Student: What surface does this nanobody cover on its target, an iron-sulfur cluster biosynthesis family protein from Bacillus alveayuensis?
The target sequence: MKITFTNKAIAKLLETVNNEQDCYVKLKYDTEGCGCTVSGIASLWIVKDIDDEDLRIKTNFLPVYVEKSEWIFFDEDMKIDFHESAHTYMLISPQQVLNPRMSCVVK
The starting nanobody: QVQLVESGGGLVQAGGSLRLSCAASGNIYNILIAGWYRQTPGSQRELVATINRNGETPAGNTNYVDSVKGRFTISGDNAKNTVYLQMSSLKPEDTAVYYCNLILSTSPRGRLRSYWGQGTQVTVSS

Predicted starting complex, target first:
Amino acid sequence: MKITFTNKAIAKLLETVNNEQDCYVKLKYDTEGCGCTVSGIASLWIVKDIDDEDLRIKTNFLPVYVEKSEWIFFDEDMKIDFHESAHTYMLISPQQVLNPRMSCVVK
Amino acid sequence: QVQLVESGGGLVQAGGSLRLSCAASGNIYNILIAGWYRQTPGSQRELVATINRNGETPAGNTNYVDSVKGRFTISGDNAKNTVYLQMSSLKPEDTAVYYCNLILSTSPRGRLRSYWGQGTQVTVSS
Repeated sequence: MKITFTNKAIAKLLETVNNEQDCYVKLKYDTEGCGCTVSGIASLWIVKDIDDEDLRIKTNFLPVYVEKSEWIFFDEDMKIDFHESAHTYMLISPQQVLNPRMSCVVK
Repeated sequence: QVQLVESGGGLVQAGGSLRLSCAASGNIYNILIAGWYRQTPGSQRELVATINRNGETPAGNTNYVDSVKGRFTISGDNAKNTVYLQMSSLKPEDTAVYYCNLILSTSPRGRLRSYWGQGTQVTVSS
């Protein structure tokens, strides 16, 4: 599993990380908004702690962690972009758009 | 504790060159991202250049704001925990306080920690 951040996404996520201090970045498959595990939504989480089973992904930017149980919901090669007009991220792969309006949530 | 010390600022004539240095000291496992920002009075701090030092990527990546492309070069020396900004063909509009920013970890699975330098003044006279 690999994530490539665009320059706009790098700049925007750096703002968040600089503000939060002392954190981890996670890519989450968040089911809270839909009420089921197969219809969840990809989201970036800024968290204080990770579990030992959280897997570190290859990136061109900061380390990103994914829960082992959520690995199956993502693709092998992914890109994260940021749309300044919409103030949201986008998660895409060669196969699909995983989330066209992805939020970054500070937990 | 990690400390950042910037140096290399000063007064230079248009067309001149300066090299900024940012030396980090303290308990550092890995510098993940290094960046230079600049700020003029009454404006927000602007990102100038970044270098990704994450060993998990196939290549180190540098990024520049369009106004400095071809004139500025960000680089690093991991052995010295030091990041540089080579500034060439300087223009009066490059006049600002330049700040070093490091995102780093203090252990292999450690939290991301953000540190800023105190800033170094660059003044480019016409």

Tutor: It covers a helix, a strand and nearby loops. Target L14, V17, F61 and L62 form a hydrophobic patch, bordered by polar N18 and the D22 to Y24 strand. Numbering runs sequentially along each chain, without an antibody scheme. All structures and binding effects here are computed, not measured. Each step is compared with the template, the best design so far.

Student: What does I103D+S114G do in the binder's CDR3?

Tutor: It is predicted to diminish binding sharply. I103 rests against target L14, V17 and L62, and S114 hydrogen-bonds to target N18. The variant cannot be placed reliably, so its contacts are unknown, but burying aspartate in a hydrophobic patch is probably costly.

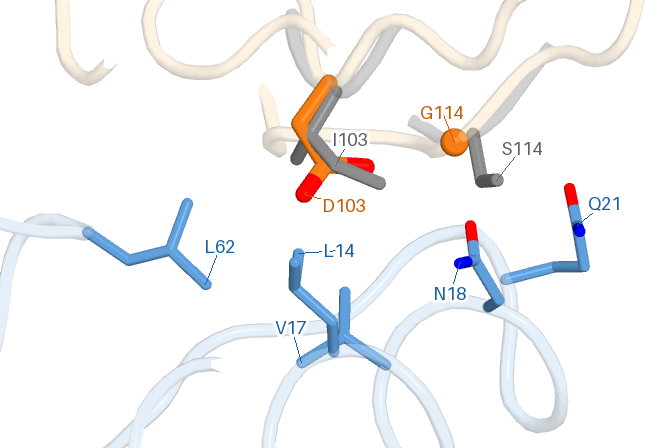
I103D+S114G laid onto the template's pose near target L14, V17, N18 and L62, with old side chains gray, new ones orange and target residues blue. The close-ups each come from a single predicted structure, whose polar contacts are dashed; the text follows the consensus of the predictions, so the two can differ.

Student: And P108Y+G110I, in the same loop?

Tutor: The modelled interaction gets much weaker. P108 only grazes target R56, and tyrosine finds no lasting partner. I110 reaches target R56 and P63, while binder R109 loses its hydrogen bond to target D54. Replacing proline and glycine may disturb the loop's shape.

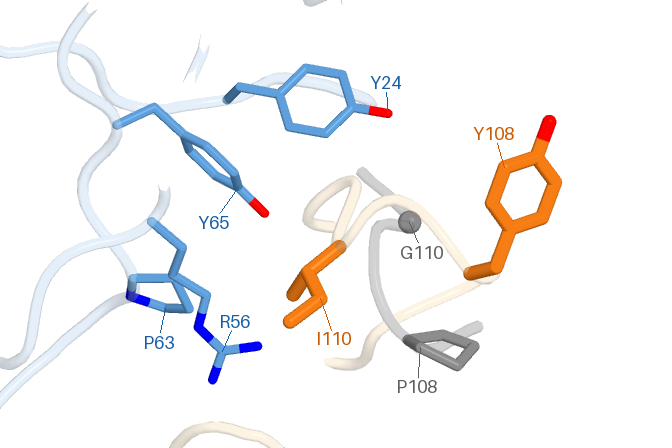
P108Y+G110I with target Y24, R56, P63 and Y65.

Student: How about N52T+S114G?

Tutor: Predicted binding is essentially unchanged. In CDR2, T52 still touches target F61 but loses asparagine's hydrogen bond to the target's N60 backbone. G114 gives up the bond to target N18. Both bonds look dispensable, which suggests that I103D was the main problem earlier.

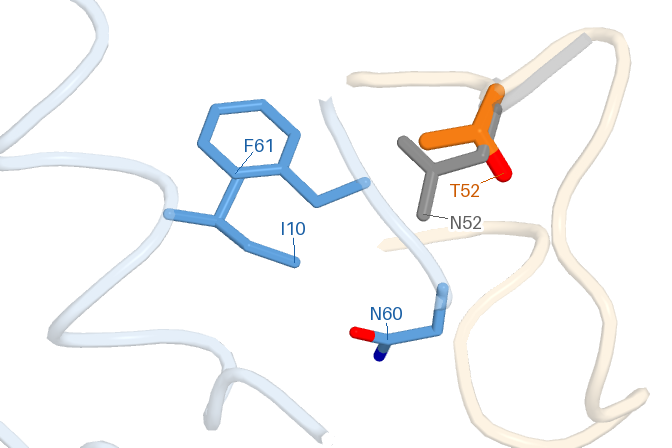
N52T with target I10, N60 and F61.

Student: What comes of E56L+R111K?

Tutor: It comes out level in the prediction. L56 trades a salt bridge with target R56 for contact with target K58, T59 and N60. K111 stays against target D22 and Y24 but lacks arginine's bridges to D22 and D49. Exposed ion pairs compete with water and may contribute little.

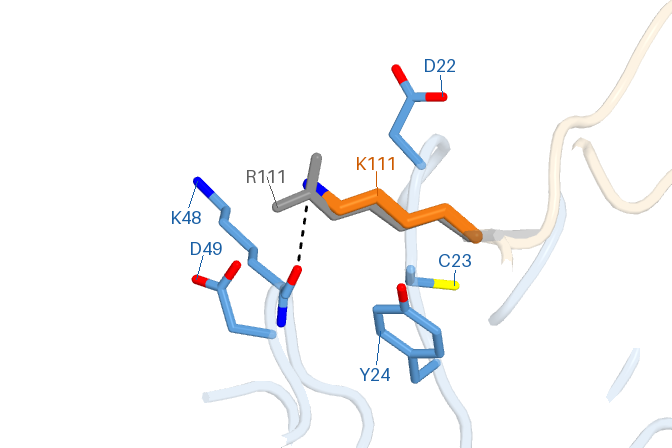
R111K with target D22, C23, Y24, K48 and D49.

Student: And N54S+R111G?

Tutor: The modelled interaction holds about steady. S54 drops the hydrogen bond to the target's F61 backbone, and binder N52 picks one up. G111 loses all of arginine's side-chain contacts but bonds to target Y24 through its backbone, so that arginine appears optional.

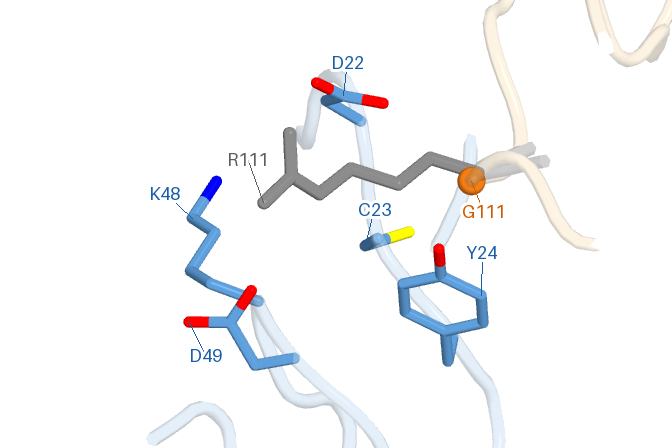
R111G with target D22, C23, Y24, K48 and D49.

Student: What happens with I33Y+I103K?

Tutor: Predicted binding is reduced. Y33, in CDR1, and K103 both still touch target L14, but both lose target L62. Lysine gains a hydrogen bond to target N18, yet the patch probably suits compact aliphatic groups better than a charge or a large ring.

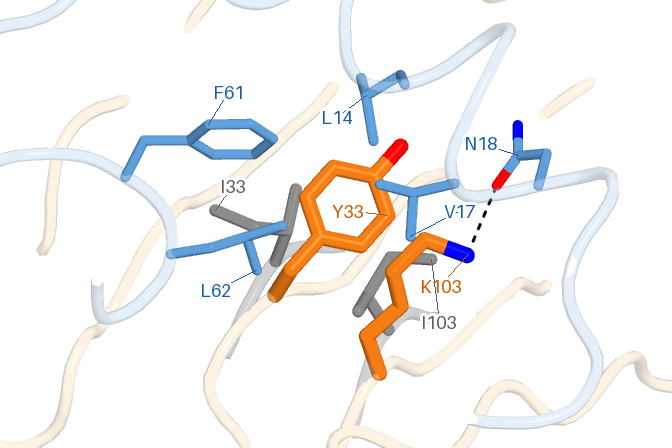
I33Y+I103K with target L14, V17, N18, F61 and L62.

Student: How does L32F+L112R fare?

Tutor: It falls far behind in the prediction, with no dependable binding geometry. In the template, L32 touches target P63. L112 nestles among target V17, C23 and L62 while its backbone pairs with the target strand at D22 and C23. Arginine seems ill suited to that nonpolar niche, though phenylalanine may also contribute.

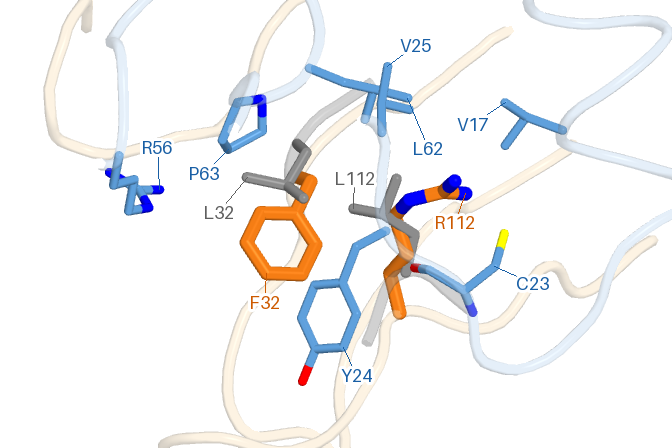
L32F+L112R with target V17, C23, Y24, L62 and P63.

Student: What about G110R+S114N?

Tutor: Predicted binding drops steeply, and again the placement is uncertain. G110 skims target Y24, and S114 bonds to target N18. Since glycine was tolerated at 114, a larger residue may crowd that spot, but arginine at 110 could equally be responsible.

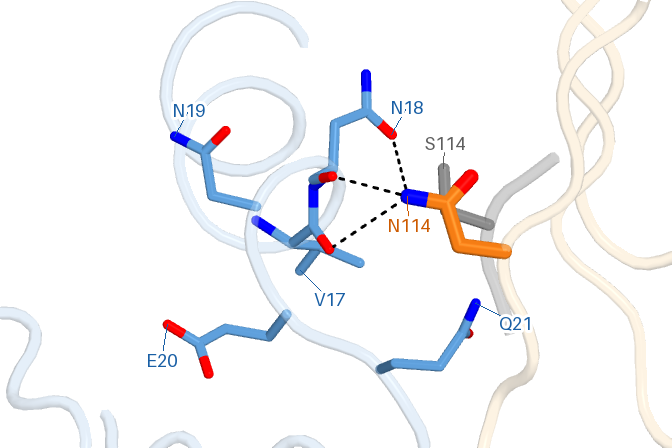
S114N with target V17, N18, E20 and Q21.

Student: And N101H+R113H?

Tutor: The modelled interaction gets weaker. H101 loses asparagine's hydrogen bond to target N18, and H113 turns a salt bridge with target D22 into a hydrogen bond. Histidine is mostly neutral and rather rigid, so it may be a poor replacement in either role.

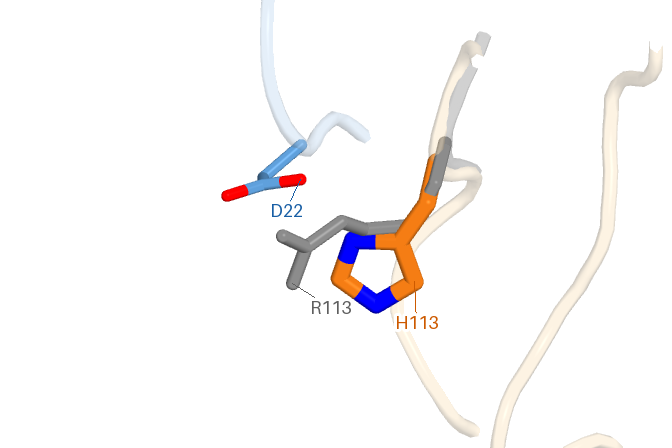
R113H with target D22.

Student: What does R111W+L112M give?

Tutor: It comes out behind in the prediction. W111 still lies along target D22 to Y24, without the salt bridges. M112 keeps leucine's contacts and adds target Y24. Losing those bridges was tolerated before, so the contacts leave this unexplained; tryptophan's bulk or methionine's flexibility might matter.

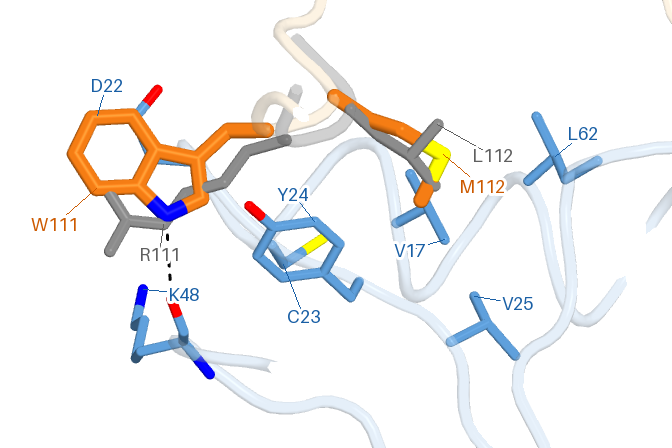
R111W+L112M with target V17, D22, C23, Y24 and L62.

Student: How about L32R+N54S?

Tutor: Predicted binding is about the same. R32 keeps contact with target P63, although it brings a positive charge near target R56. S54 again lets go of target F61. These positions appear to have some latitude.

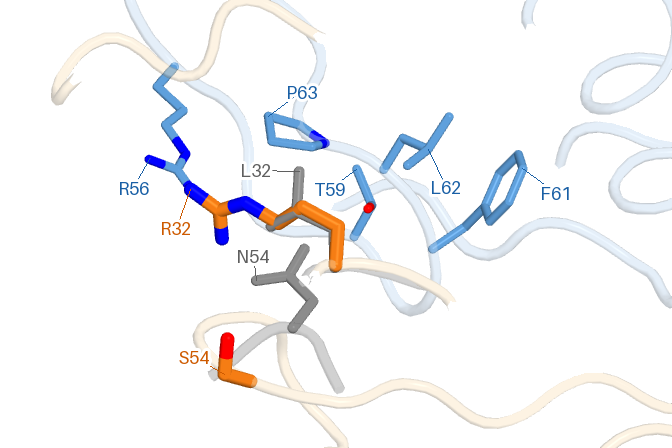
L32R+N54S with target R56, F61, L62 and P63.

Student: What about G55N+P58F, in CDR2?

Tutor: This is predicted to boost binding, and it becomes the template. Neither position holds a lasting target contact, before or after. Elsewhere, binder R109 gains target I50 and Y65, while binder N54, E56 and T57 lose interactions. Similar R109 gains occurred in neutral steps, so the contacts don't explain the improvement. A change in loop shape is one possibility.

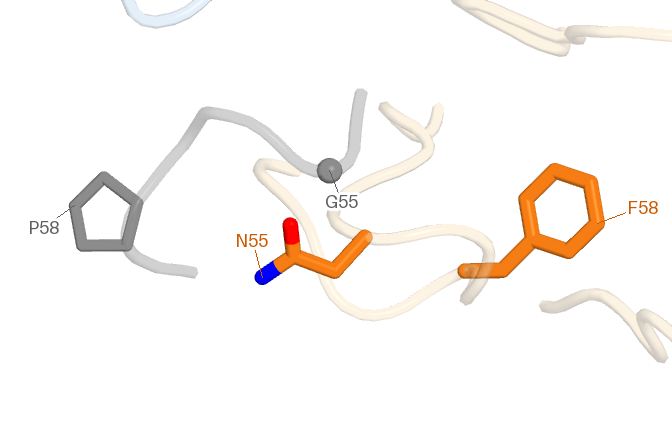
G55N+P58F, with the old binder laid onto the new pose and no target residue close enough to draw.

Student: On that template, what does P108T+L112K do?

Tutor: The modelled interaction gets far weaker. T108 finds no regular partner. K112 preserves the strand pairing and bonds to the backbone of target V17 and E20, but loses target L62, while binder I103 loses target L14. The new polar bonds probably cannot repay the lost hydrophobic contact.

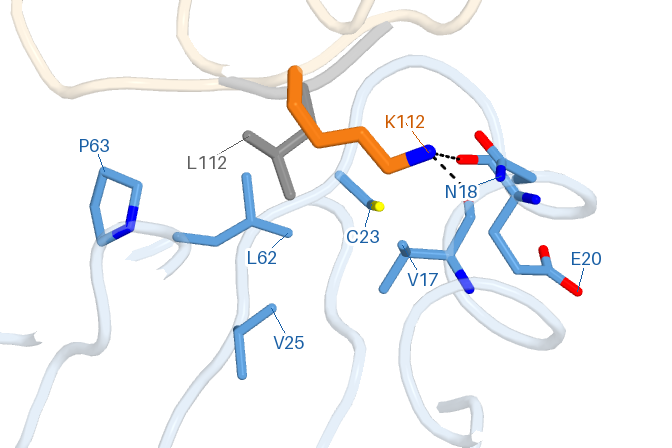
L112K with target V17, E20, C23 and L62.

Student: And L32F+S114D?

Tutor: Predicted binding is greatly reduced, and no trustworthy arrangement emerges. In this template L32 touches target L62 and P63, and S114 bonds to target N18 and Q21. Phenylalanine at 32 and a larger residue at 114 have each featured in an earlier steep loss, so either could be at fault.

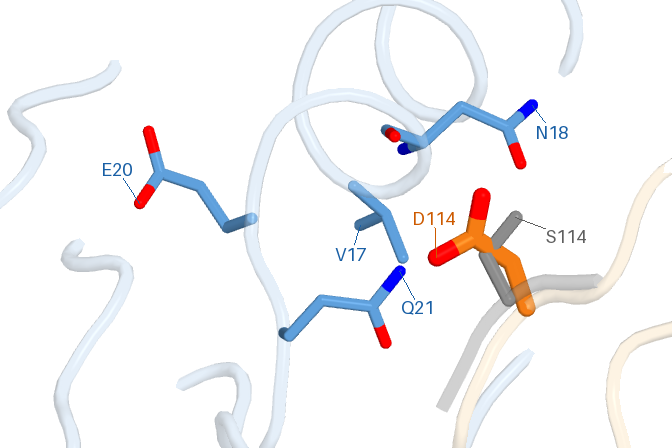
S114D laid onto the template's pose near target V17, N18, E20 and Q21.

Student: How does G110L+L112I turn out?

Tutor: It lands far behind in the prediction. L110 reaches target R56 and P63, as isoleucine did there. I112 loses target V17 and the backbone pairing with target D22. Shape may matter at 112 as well as hydrophobicity, though the two substitutions can't be separated.

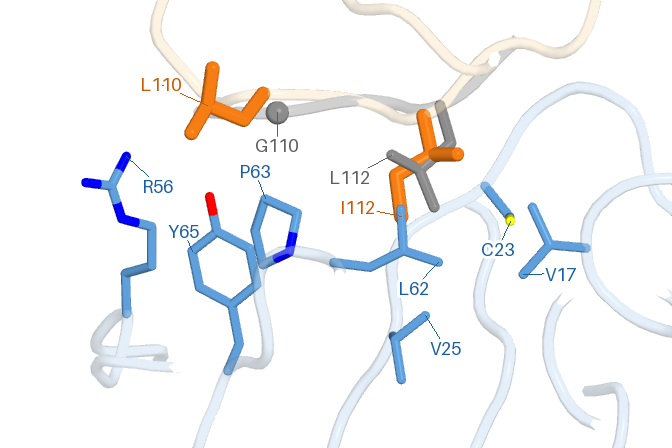
G110L+L112I with target V17, C23, R56, L62 and P63.

Student: What about L32K+R111N?

Tutor: It is predicted to diminish binding. K32 leaves target L62 and P63 and sits near positively charged target R56, while N111 hydrogen-bonds to target D22. Arginine at 32 had the same charge but kept P63, so lost contact is a likelier explanation than repulsion alone.

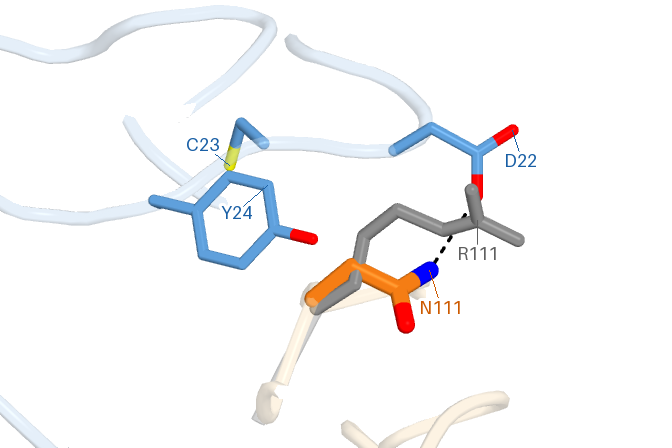
L32K+R111N with target D22, C23 and Y24.

Student: And S107W+G110F?

Tutor: Predicted binding hardly moves. W107 loses serine's light touch on target Y24, while F110 just brushes that residue. Binder R109 gives up target I50, D51 and D54 but bonds to Y24. Bulk at 110 can therefore be tolerated; unlike isoleucine and leucine, this ring doesn't settle against target R56 and P63.

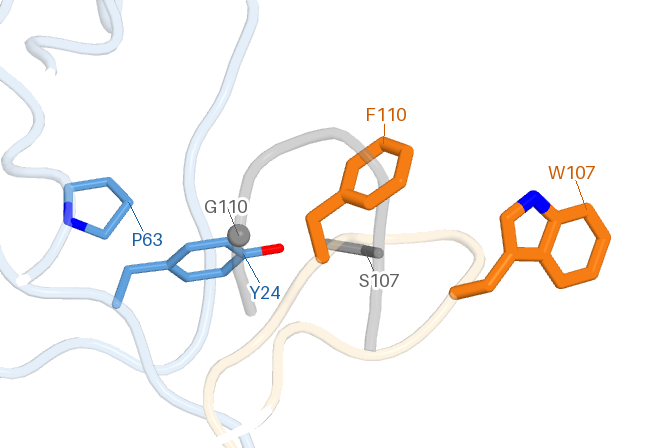
S107W+G110F with target Y24 and P63.

Student: What does I33V+S107N do?

Tutor: The modelled interaction gets stronger, and this becomes the template. V33 keeps target F61 and L62 and regains target L14, which I33 no longer touched in the previous template. N107 turns a glancing contact with target Y24 into a hydrogen bond. A snugger fit, the new bond or both may account for the gain.

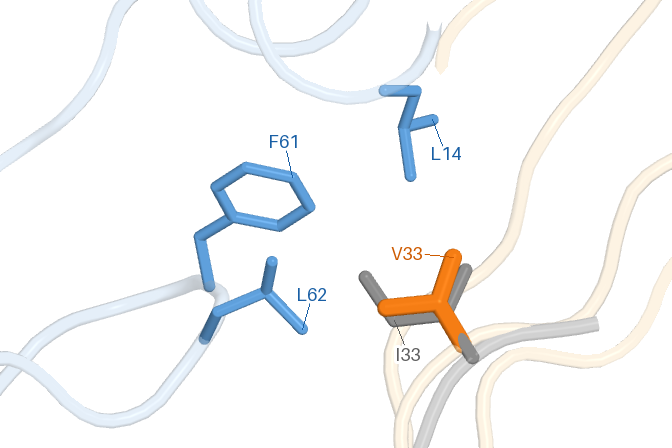
I33V with target L14, F61 and L62.

Student: And L32M+L112K?

Tutor: It is predicted to diminish binding severely. M32 keeps leucine's contacts with target L62 and P63. K112 again exchanges target L62 for bonds to the backbone of target V17 and E20, and binder I103 loses target L14 and V17. The repeated pattern implicates lysine.

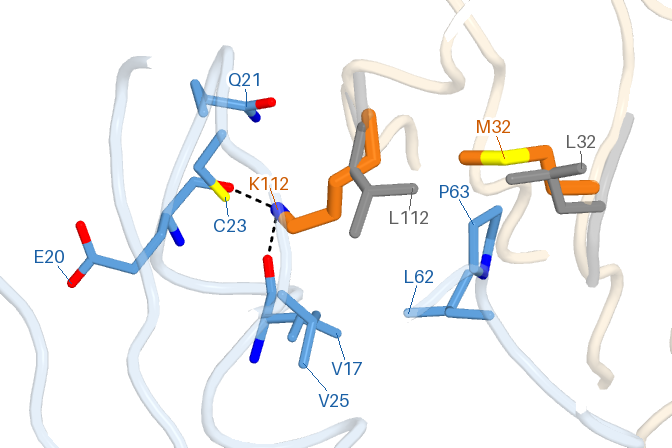
L32M+L112K with target V17, E20, C23, L62 and P63.

Student: Which design is best overall?

Tutor: The one carrying I33V+G55N+P58F+S107N, which comes out ahead of the start and has a confidently predicted interface.
Its sequence: QVQLVESGGGLVQAGGSLRLSCAASGNIYNILVAGWYRQTPGSQRELVATINRNNETFAGNTNYVDSVKGRFTISGDNAKNTVYLQMSSLKPEDTAVYYCNLILSTNPRGRLRSYWGQGTQVTVSS

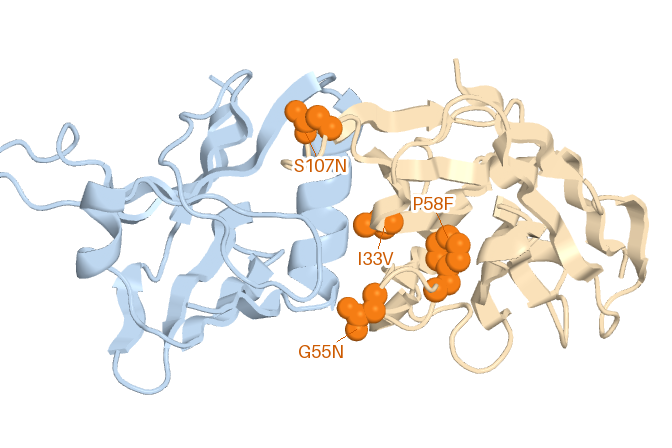
The whole final complex, with the target pale blue, the binder pale orange and side chains that differ from the start as orange spheres.

Student: So what does this target want from a binder?

Tutor: The predictions favor compact aliphatic side chains over target L14, V17, F61 and L62, supplied by binder V33, I103 and L112. Leucine at 112 also pairs its backbone with the target strand, and every variant replacing it fell behind, though always alongside another substitution. Binder L32 extends this cover to target P63.

Around that core, they favor binder N101 and a small residue at 114 beside target N18, R113 opposite target D22, and N107 bonding to target Y24. Binder R109 reaches the acidic target loop from D51 to D54, but it was never varied. N55 and F58 are favored as a pair despite making no lasting contact, while binder 52, 54, 56 and 111 accept some changes.

The predictions argue against charge at 103 or 112, and more tentatively against aromatic rings at 32 or 33, larger residues at 114, branched aliphatic side chains at 110 and replacing P108.